Mutating a minibinder against a DUF4288 domain-containing protein

A phenylalanine stands out on one β-strand of the target, a DUF4288 domain-containing protein from Xanthomonadales. Together with nearby valines, leucines and isoleucines, it forms a hydrophobic surface bordered by charged side chains. The starting design is a 67-residue minibinder.

Target sequence: MNNFIFHTYMVGRYYPEREDVWEENIRIYKAVSLEAARSRAMVDATADEIVYQTADGYELSWKVYSISLIKELIDDALDGVEVFSRSLLNNEAKSLQRKIEP

Starting binder: QVILEGTQVFRRPGKPNQVTVIAPYRGEQITLVFKFRDGSPFTDEEIEKALRIALEVLDELEELEAQ

A model of the two together, with the target as the first chain:
């Protein structure tokens, strides 16, 4: 098995409309194939989708925006670990999207 | 291998599957949160591996931004 490092992008969209909010994370999956690892990454990302009411009266909906393979490692298992998560300002997220979006 | 100089590791009471690491990166201090989704606790060796991977990933992301 190989270790597959996935980047996940989550977008938070408001109702009524506000500037989007973003979150990214990095997760490692030990799997027999890229397809198996990608499937696990999508399951985890989808499980993170949520809708809730903000304190100031907005509805915030978090959805998966993208999942991308960053790197494959032959060695060392940290299966199922999230090694990185951060919130992004809208302008930061849009800058990264121009470079990683197909 | 040794955890980077200037690195601080914080464990959260009641959340043994999660650690917060404050580490130097490119002249700044960054905060990273590592979490095992299955609830497994971290060993010191796993924290070091996670940090190395996280820093390597940050370099990859910076490379994409630089073009």
């Amino acid at each position: 098995m190989n270790n597959f490092i996935f980047h996940t992008y989550m977008v938070g969209r408001y109702y009524p409309e506000r500037e989007d909010v973003w979150e990214e994370n990095i997760r490692i999956y030990k799997a027999v194939s890229l397809e198996a690892a990608r499937s696990r990454a999508m399951v985890d990302a989808t499980a993170d989708e949520i809708v809730y009411q903000t304190a100031d009266g907005y509805e915030l909906s978090w959805k998966v925006y993208s999942i991308s393979l960053i790197k494959e490692l032959i060695d060392d298992a940290l299966d199922g670990v999230e090694v990185f998560s951060r919130s992004l300002l809208n302008n930061e997220a849009k800058s990264l999207q121009r470079k990683i979006e197909p | 291998q040794v955890i980077l100089e200037g690195t601080q590791v914080f464990r959260r009471p009641g959340k043994p599957n999660q650690v917060t690491v404050i580490a130097p990166y490119r002249g700044e201090q960054i905060t990273l949160v590592f979490k095992f989704r299955d609830g497994s606790p971290f060993t010191d060796e796993e924290i070091e591996k996670a940090l190395r991977i996280a820093l390597e990933v940050l370099d990859e992301l910076e490379e994409l931004e630089a073009q």

All structures are modelled, and computation, not experiment, decides whether a mutation strengthens, weakens or maintains binding.

At the start, the binder's third strand makes a backbone hydrogen bond to target E82 and lays L32, F34 and F36 against target F84, V83 and V81. Binder R37, in the following loop, reaches target D44 and D48, while the binder's helix runs from target L78 toward K99. This design is the first reference. Each candidate is built on the current reference and compared with it, and all mutations are in the binder.

Candidate 1 is V33->T/V57->A/E65->R, and predicted binding is improved. Near the end of the binder helix, E65 offers only a backbone hydrogen bond to target K99. R65 instead forms a salt bridge with target E24, hydrogen bonds to Y9 and lies along L96, K99 and I100, despite the nearby positive charge of R86. Binder T33 and A57 keep their predecessors' contacts, so the arginine is the likeliest contributor, though it is not tested alone. This candidate becomes the reference.

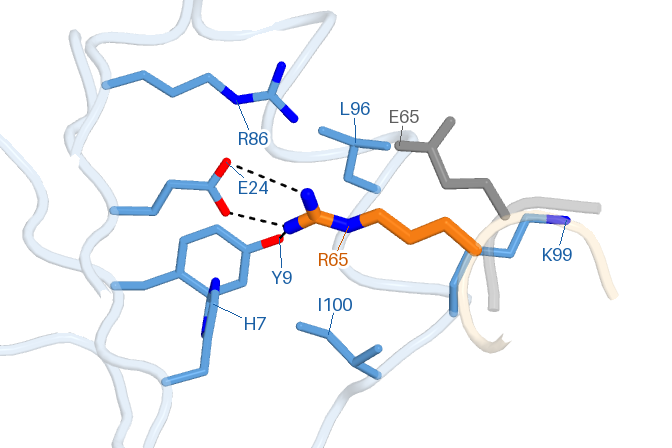
E65->R near target Y9, E24, L96, K99 and I100, with the old side chain gray, the new one orange and target residues blue. Throughout, dashed lines are the polar contacts of just the one model drawn; only those that persist from model to model count as bonds in the text.

Candidate 2, L32->F/A54->F, is predicted to diminish binding. On the binder helix, A54 rests on target V83, and F54 extends to I26 and F84 as well. However, binder I53, A57 and L58 lose contact with target A77, I5 and F84, respectively, which suggests that the ring displaces its neighbors. Binder position 32 only grazes the target with either residue.

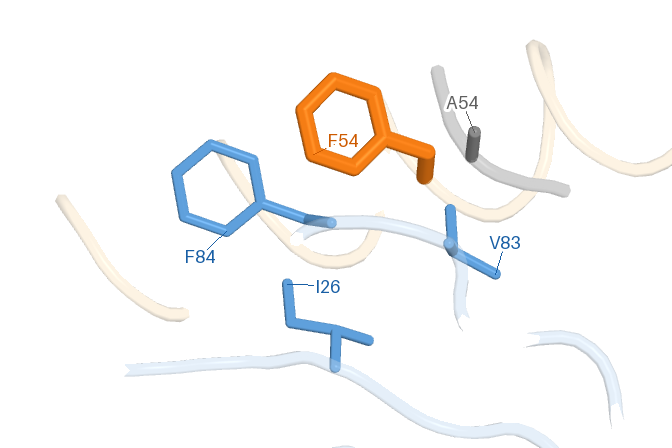
A54->F beside target I26, V83 and F84.

With F36->I/L61->I, candidate 3 has greatly reduced predicted binding. Binder F36 covers target L78 and V81, whereas isoleucine just brushes V81. On the helix, I61 keeps target H7 but lets go of I100, and the binder's salt bridges to target D48 and D76 also vanish. The β-branched replacements may lack the reach these positions need.

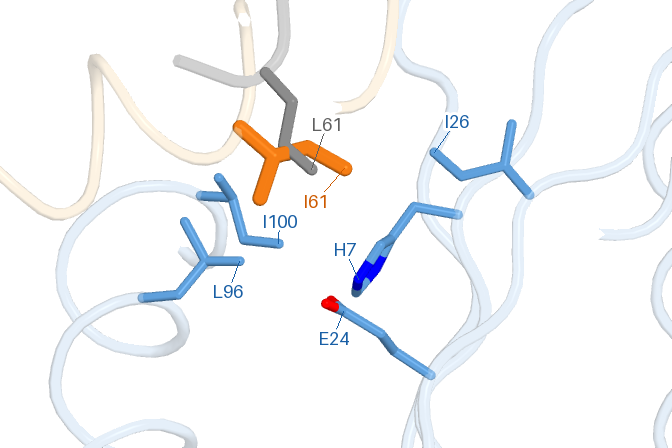
L61->I among target H7, I26, L96 and I100.

Candidate 4 carries K35->Y/A50->D and is predicted to be severely damaging. In the reference, binder K35 pairs its backbone with target E82, and helix residue A50 sits near target L78 and V83. The variant cannot be placed reliably, so a penalty for putting aspartate beside those nonpolar residues is only an inference.

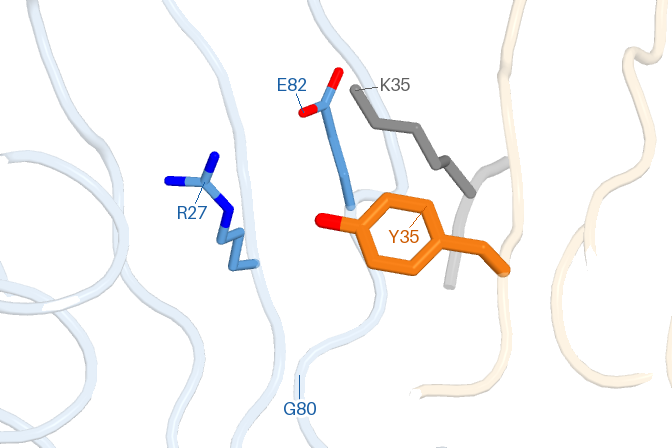
K35->Y with target R27, G80 and E82.

For candidate 5, K49->G/L64->P, predicted binding is sharply reduced. Binder K49 normally pairs with target D76 and leans on L78, while binder L64 has little contact. No trustworthy complex emerges, but glycine removes the lysine side chain, and both glycine and proline tend to destabilize a helix.

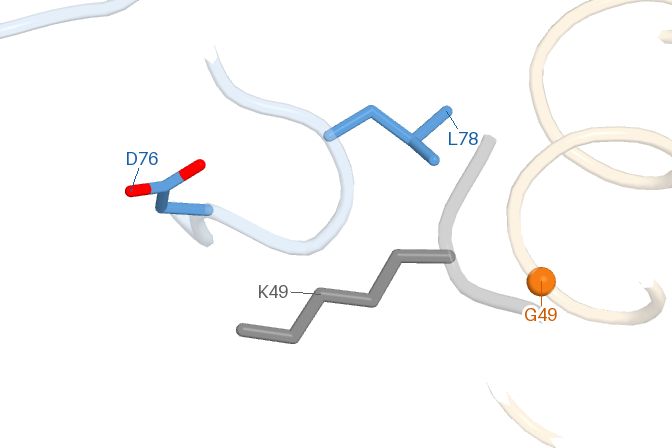
K49->G next to target D76 and L78.

Candidate 6 combines L32->V/E46->Y, which is predicted to diminish binding greatly. In the reference, binder strand residue L32 skims target V83 and F84, and helix residue E46 rests on target L78. The variant's placement is uncertain, and these modest contacts do not explain so large a loss.

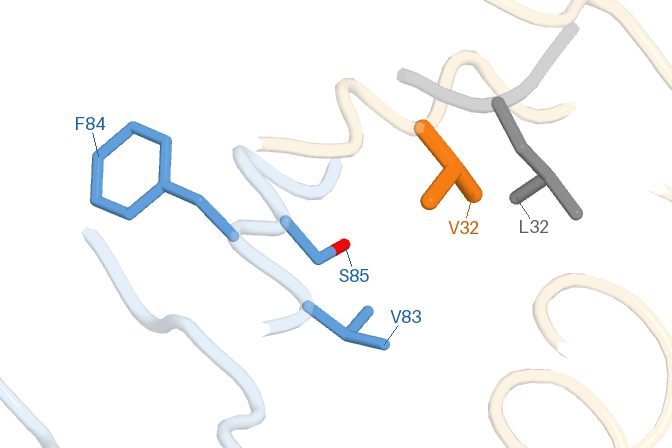
L32->V near target V83, F84 and S85.

In candidate 7, R37->K/E60->D/R65->E, predicted binding is much reduced. Binder K37 retains the salt bridge to target D44 but not to D48, perhaps because lysine lacks arginine's broad charged group. Glutamate at binder position 65 gives up target Y9, E24 and I100. A new salt bridge from binder D60 to target K71 apparently does not compensate.

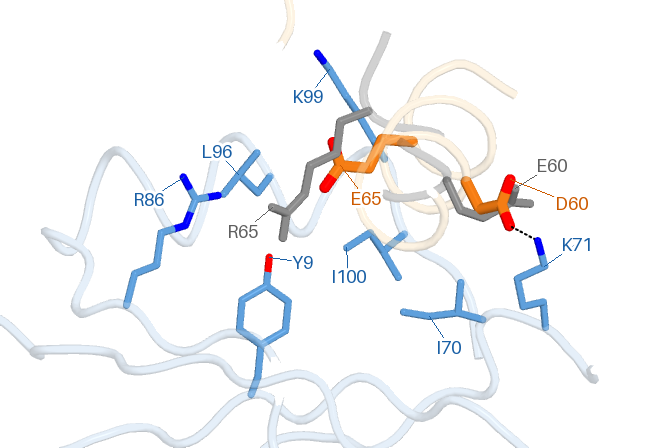
R65->E and E60->D with target Y9, I70, K71, L96 and K99.

Candidate 8, K35->E/R37->K, is predicted to be highly damaging. There is no dependable model of this complex. Glutamate at binder position 35 would lie near target E82 and might repel it, while the second mutation again removes the arginine that spans target D44 and D48.

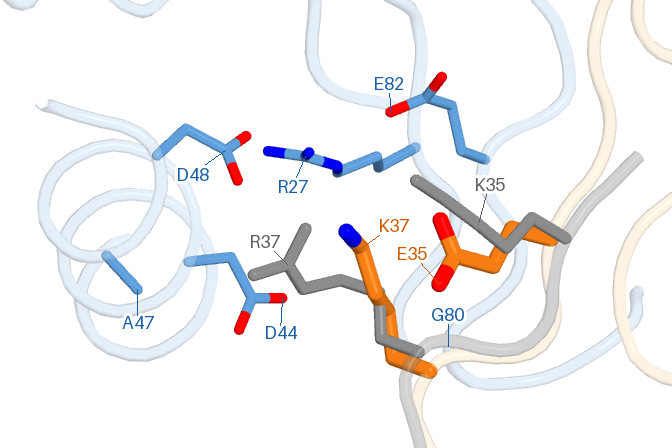
R37->K and K35->E near target R27, D44, D48 and E82.

Candidate 9, K35->R/E60->T, is predicted to boost binding. Binder R35 keeps the backbone hydrogen bond to target E82 and adds a salt bridge to it, although target R27 is close. On the helix, T60 retains target I70 and adds K71, and binder E56 and L64 settle against the same patch. Binder R37 no longer rests on target R27. Either mutation could supply the gain, and both pass into the new reference.

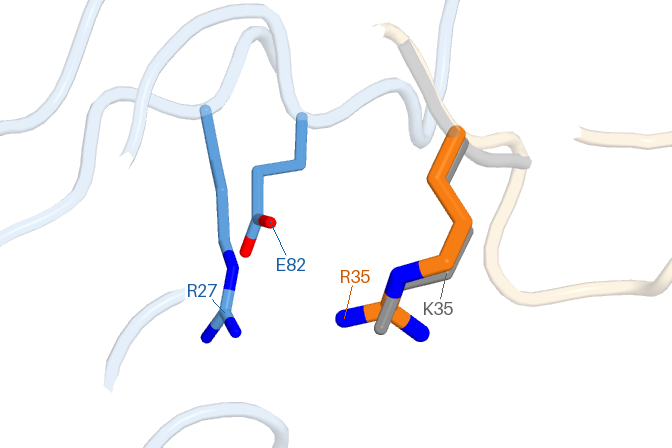
K35->R with target R27 and E82.

The mutations F42->W/I53->A leave candidate 10 with far lower predicted binding. In the reference, binder loop residue F42 contacts target V81, and helix residue I53 nestles among target I28, L73 and A77. The variant has no reliable placement. Alanine plausibly leaves a cavity, and tryptophan may be too large for its site.

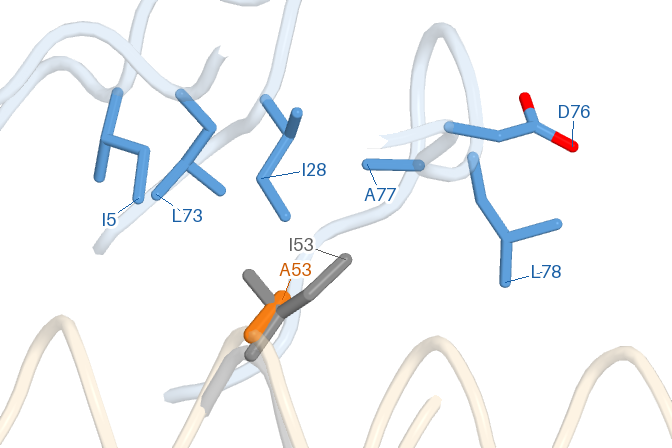
I53->A among target I5, I28, L73 and A77.

Candidate 11 is F34->M/L61->F, and predicted binding is strongly reduced. Binder M34 still meets target V83, while F61 keeps target H7 but trades I100 for E24. Binder R65 loses its hydrogen bond to target Y9, and the helix loses packing against target I5 and I70. The ring may intrude on the arginine's site, though a cost from methionine cannot be excluded.

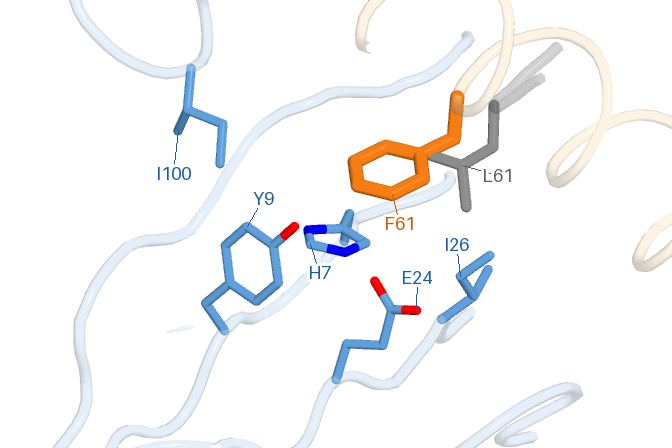
L61->F beside target H7, Y9, E24 and I100.

Candidate 12, R12->V/R52->K, is predicted to be advantageous. Binder loop position 12 has no persistent target contact before or after, and the change at helix position 52 actually removes a salt bridge to target D76. The contacts do not account for the gain. Both mutations are carried into the reference.

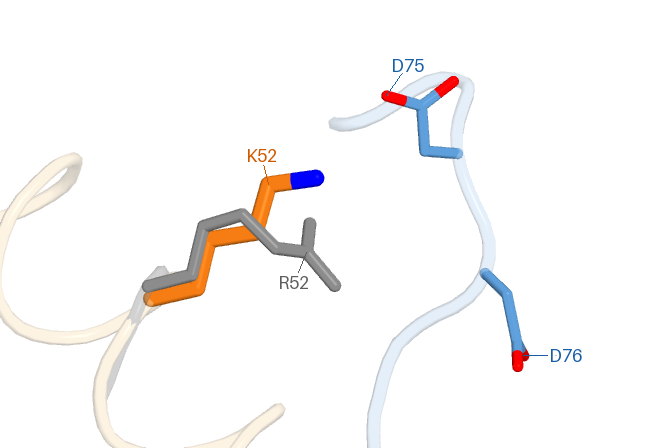
R52->K near target D75 and D76.

With T20->I/T33->R in candidate 13, predicted binding is improved. Binder T33 makes only glancing contact, whereas R33 joins R35 in pairing with target E82. Binder position 20, on the second strand, has no lasting contact either way, and some helix packing on target I70 and K71 disappears. The new charge pair is a plausible cause, although I20 could help within the binder's own fold. This candidate takes over as the reference.

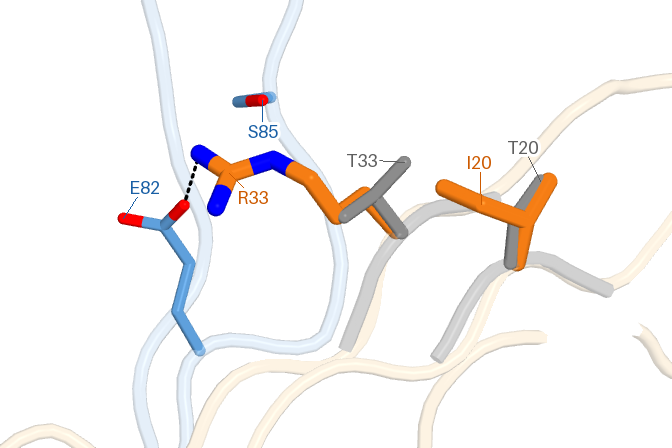
T33->R and T20->I with target E82 and S85.

Candidate 14, I53->A/R65->A, is predicted to diminish binding severely. Binder I53 fits among target I5, I28, L73 and A77, which alanine scarcely reaches. Binder A65 abandons the polar and nonpolar contacts around target E24, leaving only a faint touch on K99. Two likely anchors of the helix go at once, so their shares of the loss are unknown.

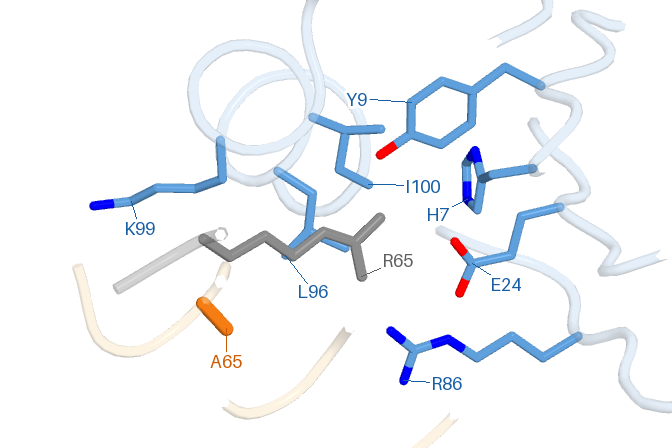
R65->A among target Y9, E24, L96, K99 and I100.

For K49->R/A54->E, candidate 15, predicted binding is greatly reduced. No bound arrangement is convincing. Arginine could in principle preserve binder K49's salt bridge to target D76, so suspicion falls on E54, which brings extra bulk and a charge to where alanine meets target V83.

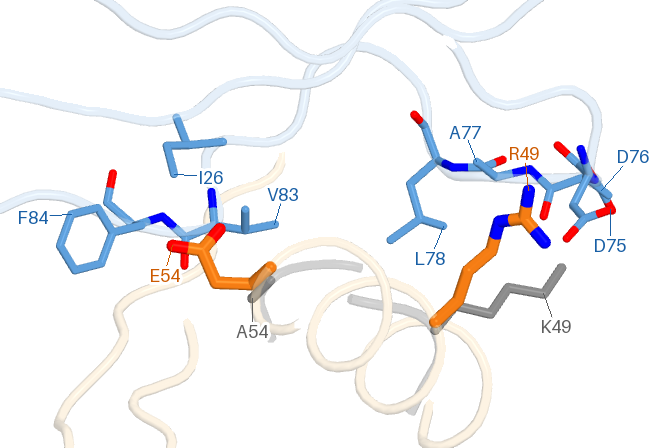
K49->R/A54->E laid onto the earlier design's pose, with target D76, L78, V83 and F84.

Candidate 16 carries L32->M/F34->R and is predicted to be very damaging. Binder M32 leaves target F84, and R34 gives up the phenylalanine's packing on target V83. The backbone hydrogen bond to target E82 moves from binder R35 to R33, and binder F36 loses target V81. The strand appears to slip out of register, possibly because this avoids burying the new charge.

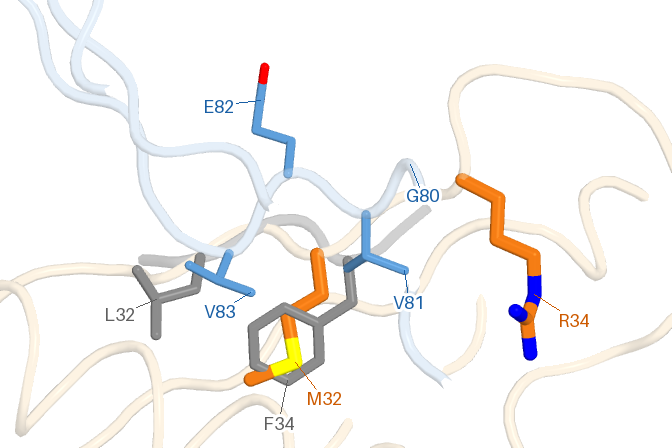
L32->M/F34->R with the old binder laid onto the new pose, beside target G80, V81, E82 and V83.

In candidate 17, L32->A/R37->H/K49->E, predicted binding is sharply reduced. Binder A32 falls short of target F84. Binder H37 loses the salt bridges to target D44 and D48 and the backbone hydrogen bond to G80. Binder E49 still touches target L78 but cannot pair with D76. Any of these losses may contribute.

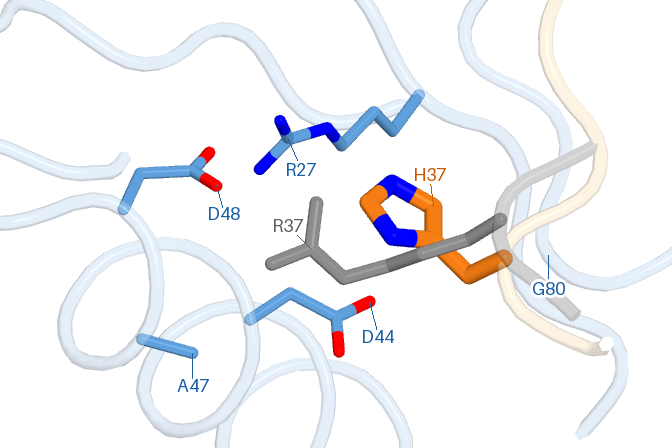
R37->H near target R27, D44, D48 and G80.

The best design overall is candidate 13, with predicted binding greatly improved over the start. It differs from the starting binder by R12->V/T20->I/V33->R/K35->R/R52->K/V57->A/E60->T/E65->R, and its interface is modelled with confidence.

Final binder: QVILEGTQVFRVPGKPNQVIVIAPYRGEQITLRFRFRDGSPFTDEEIEKALKIALEALDTLEELRAQ

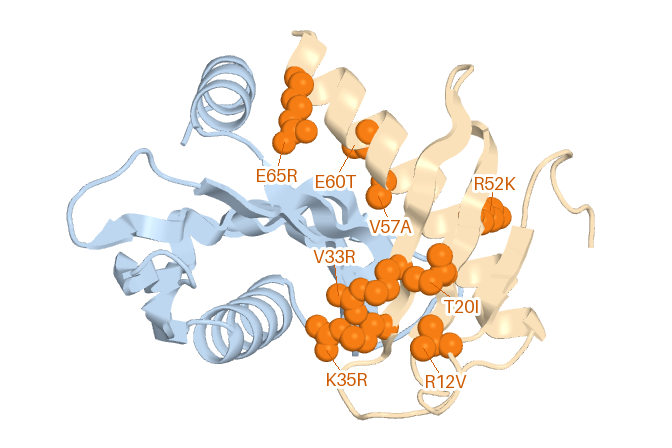
The final complex, with the target pale blue, the binder pale orange and side chains that differ from the start as orange spheres.

Against this target, the predictions favor a binder strand with alternating chemistry: hydrophobic L32, F34 and F36 against target F84, V83 and V81, and arginines at 33 and 35 toward target E82. They also favor positive charge opposite other acidic sites, with binder R37 spanning target D44 and D48, binder K49 meeting target D76, and binder R65 reaching target E24 and Y9. Not every salt bridge is needed, since the one from binder position 52 is lost in a design with improved predicted binding.

Along the binder helix, the predictions favor matched size: isoleucine at 53 to fill the hydrophobic patch around target I28 and L73, small alanines at 54 and 57, and leucine at 61 against target H7. They disfavor charge at binder positions 34, 50 and 54, aromatic rings at 54 and 61, smaller side chains at 36 and 53, replacement of R37 or R65, and glycine or proline within the helix. Every candidate combines mutations, so each preference for a single position remains an inference.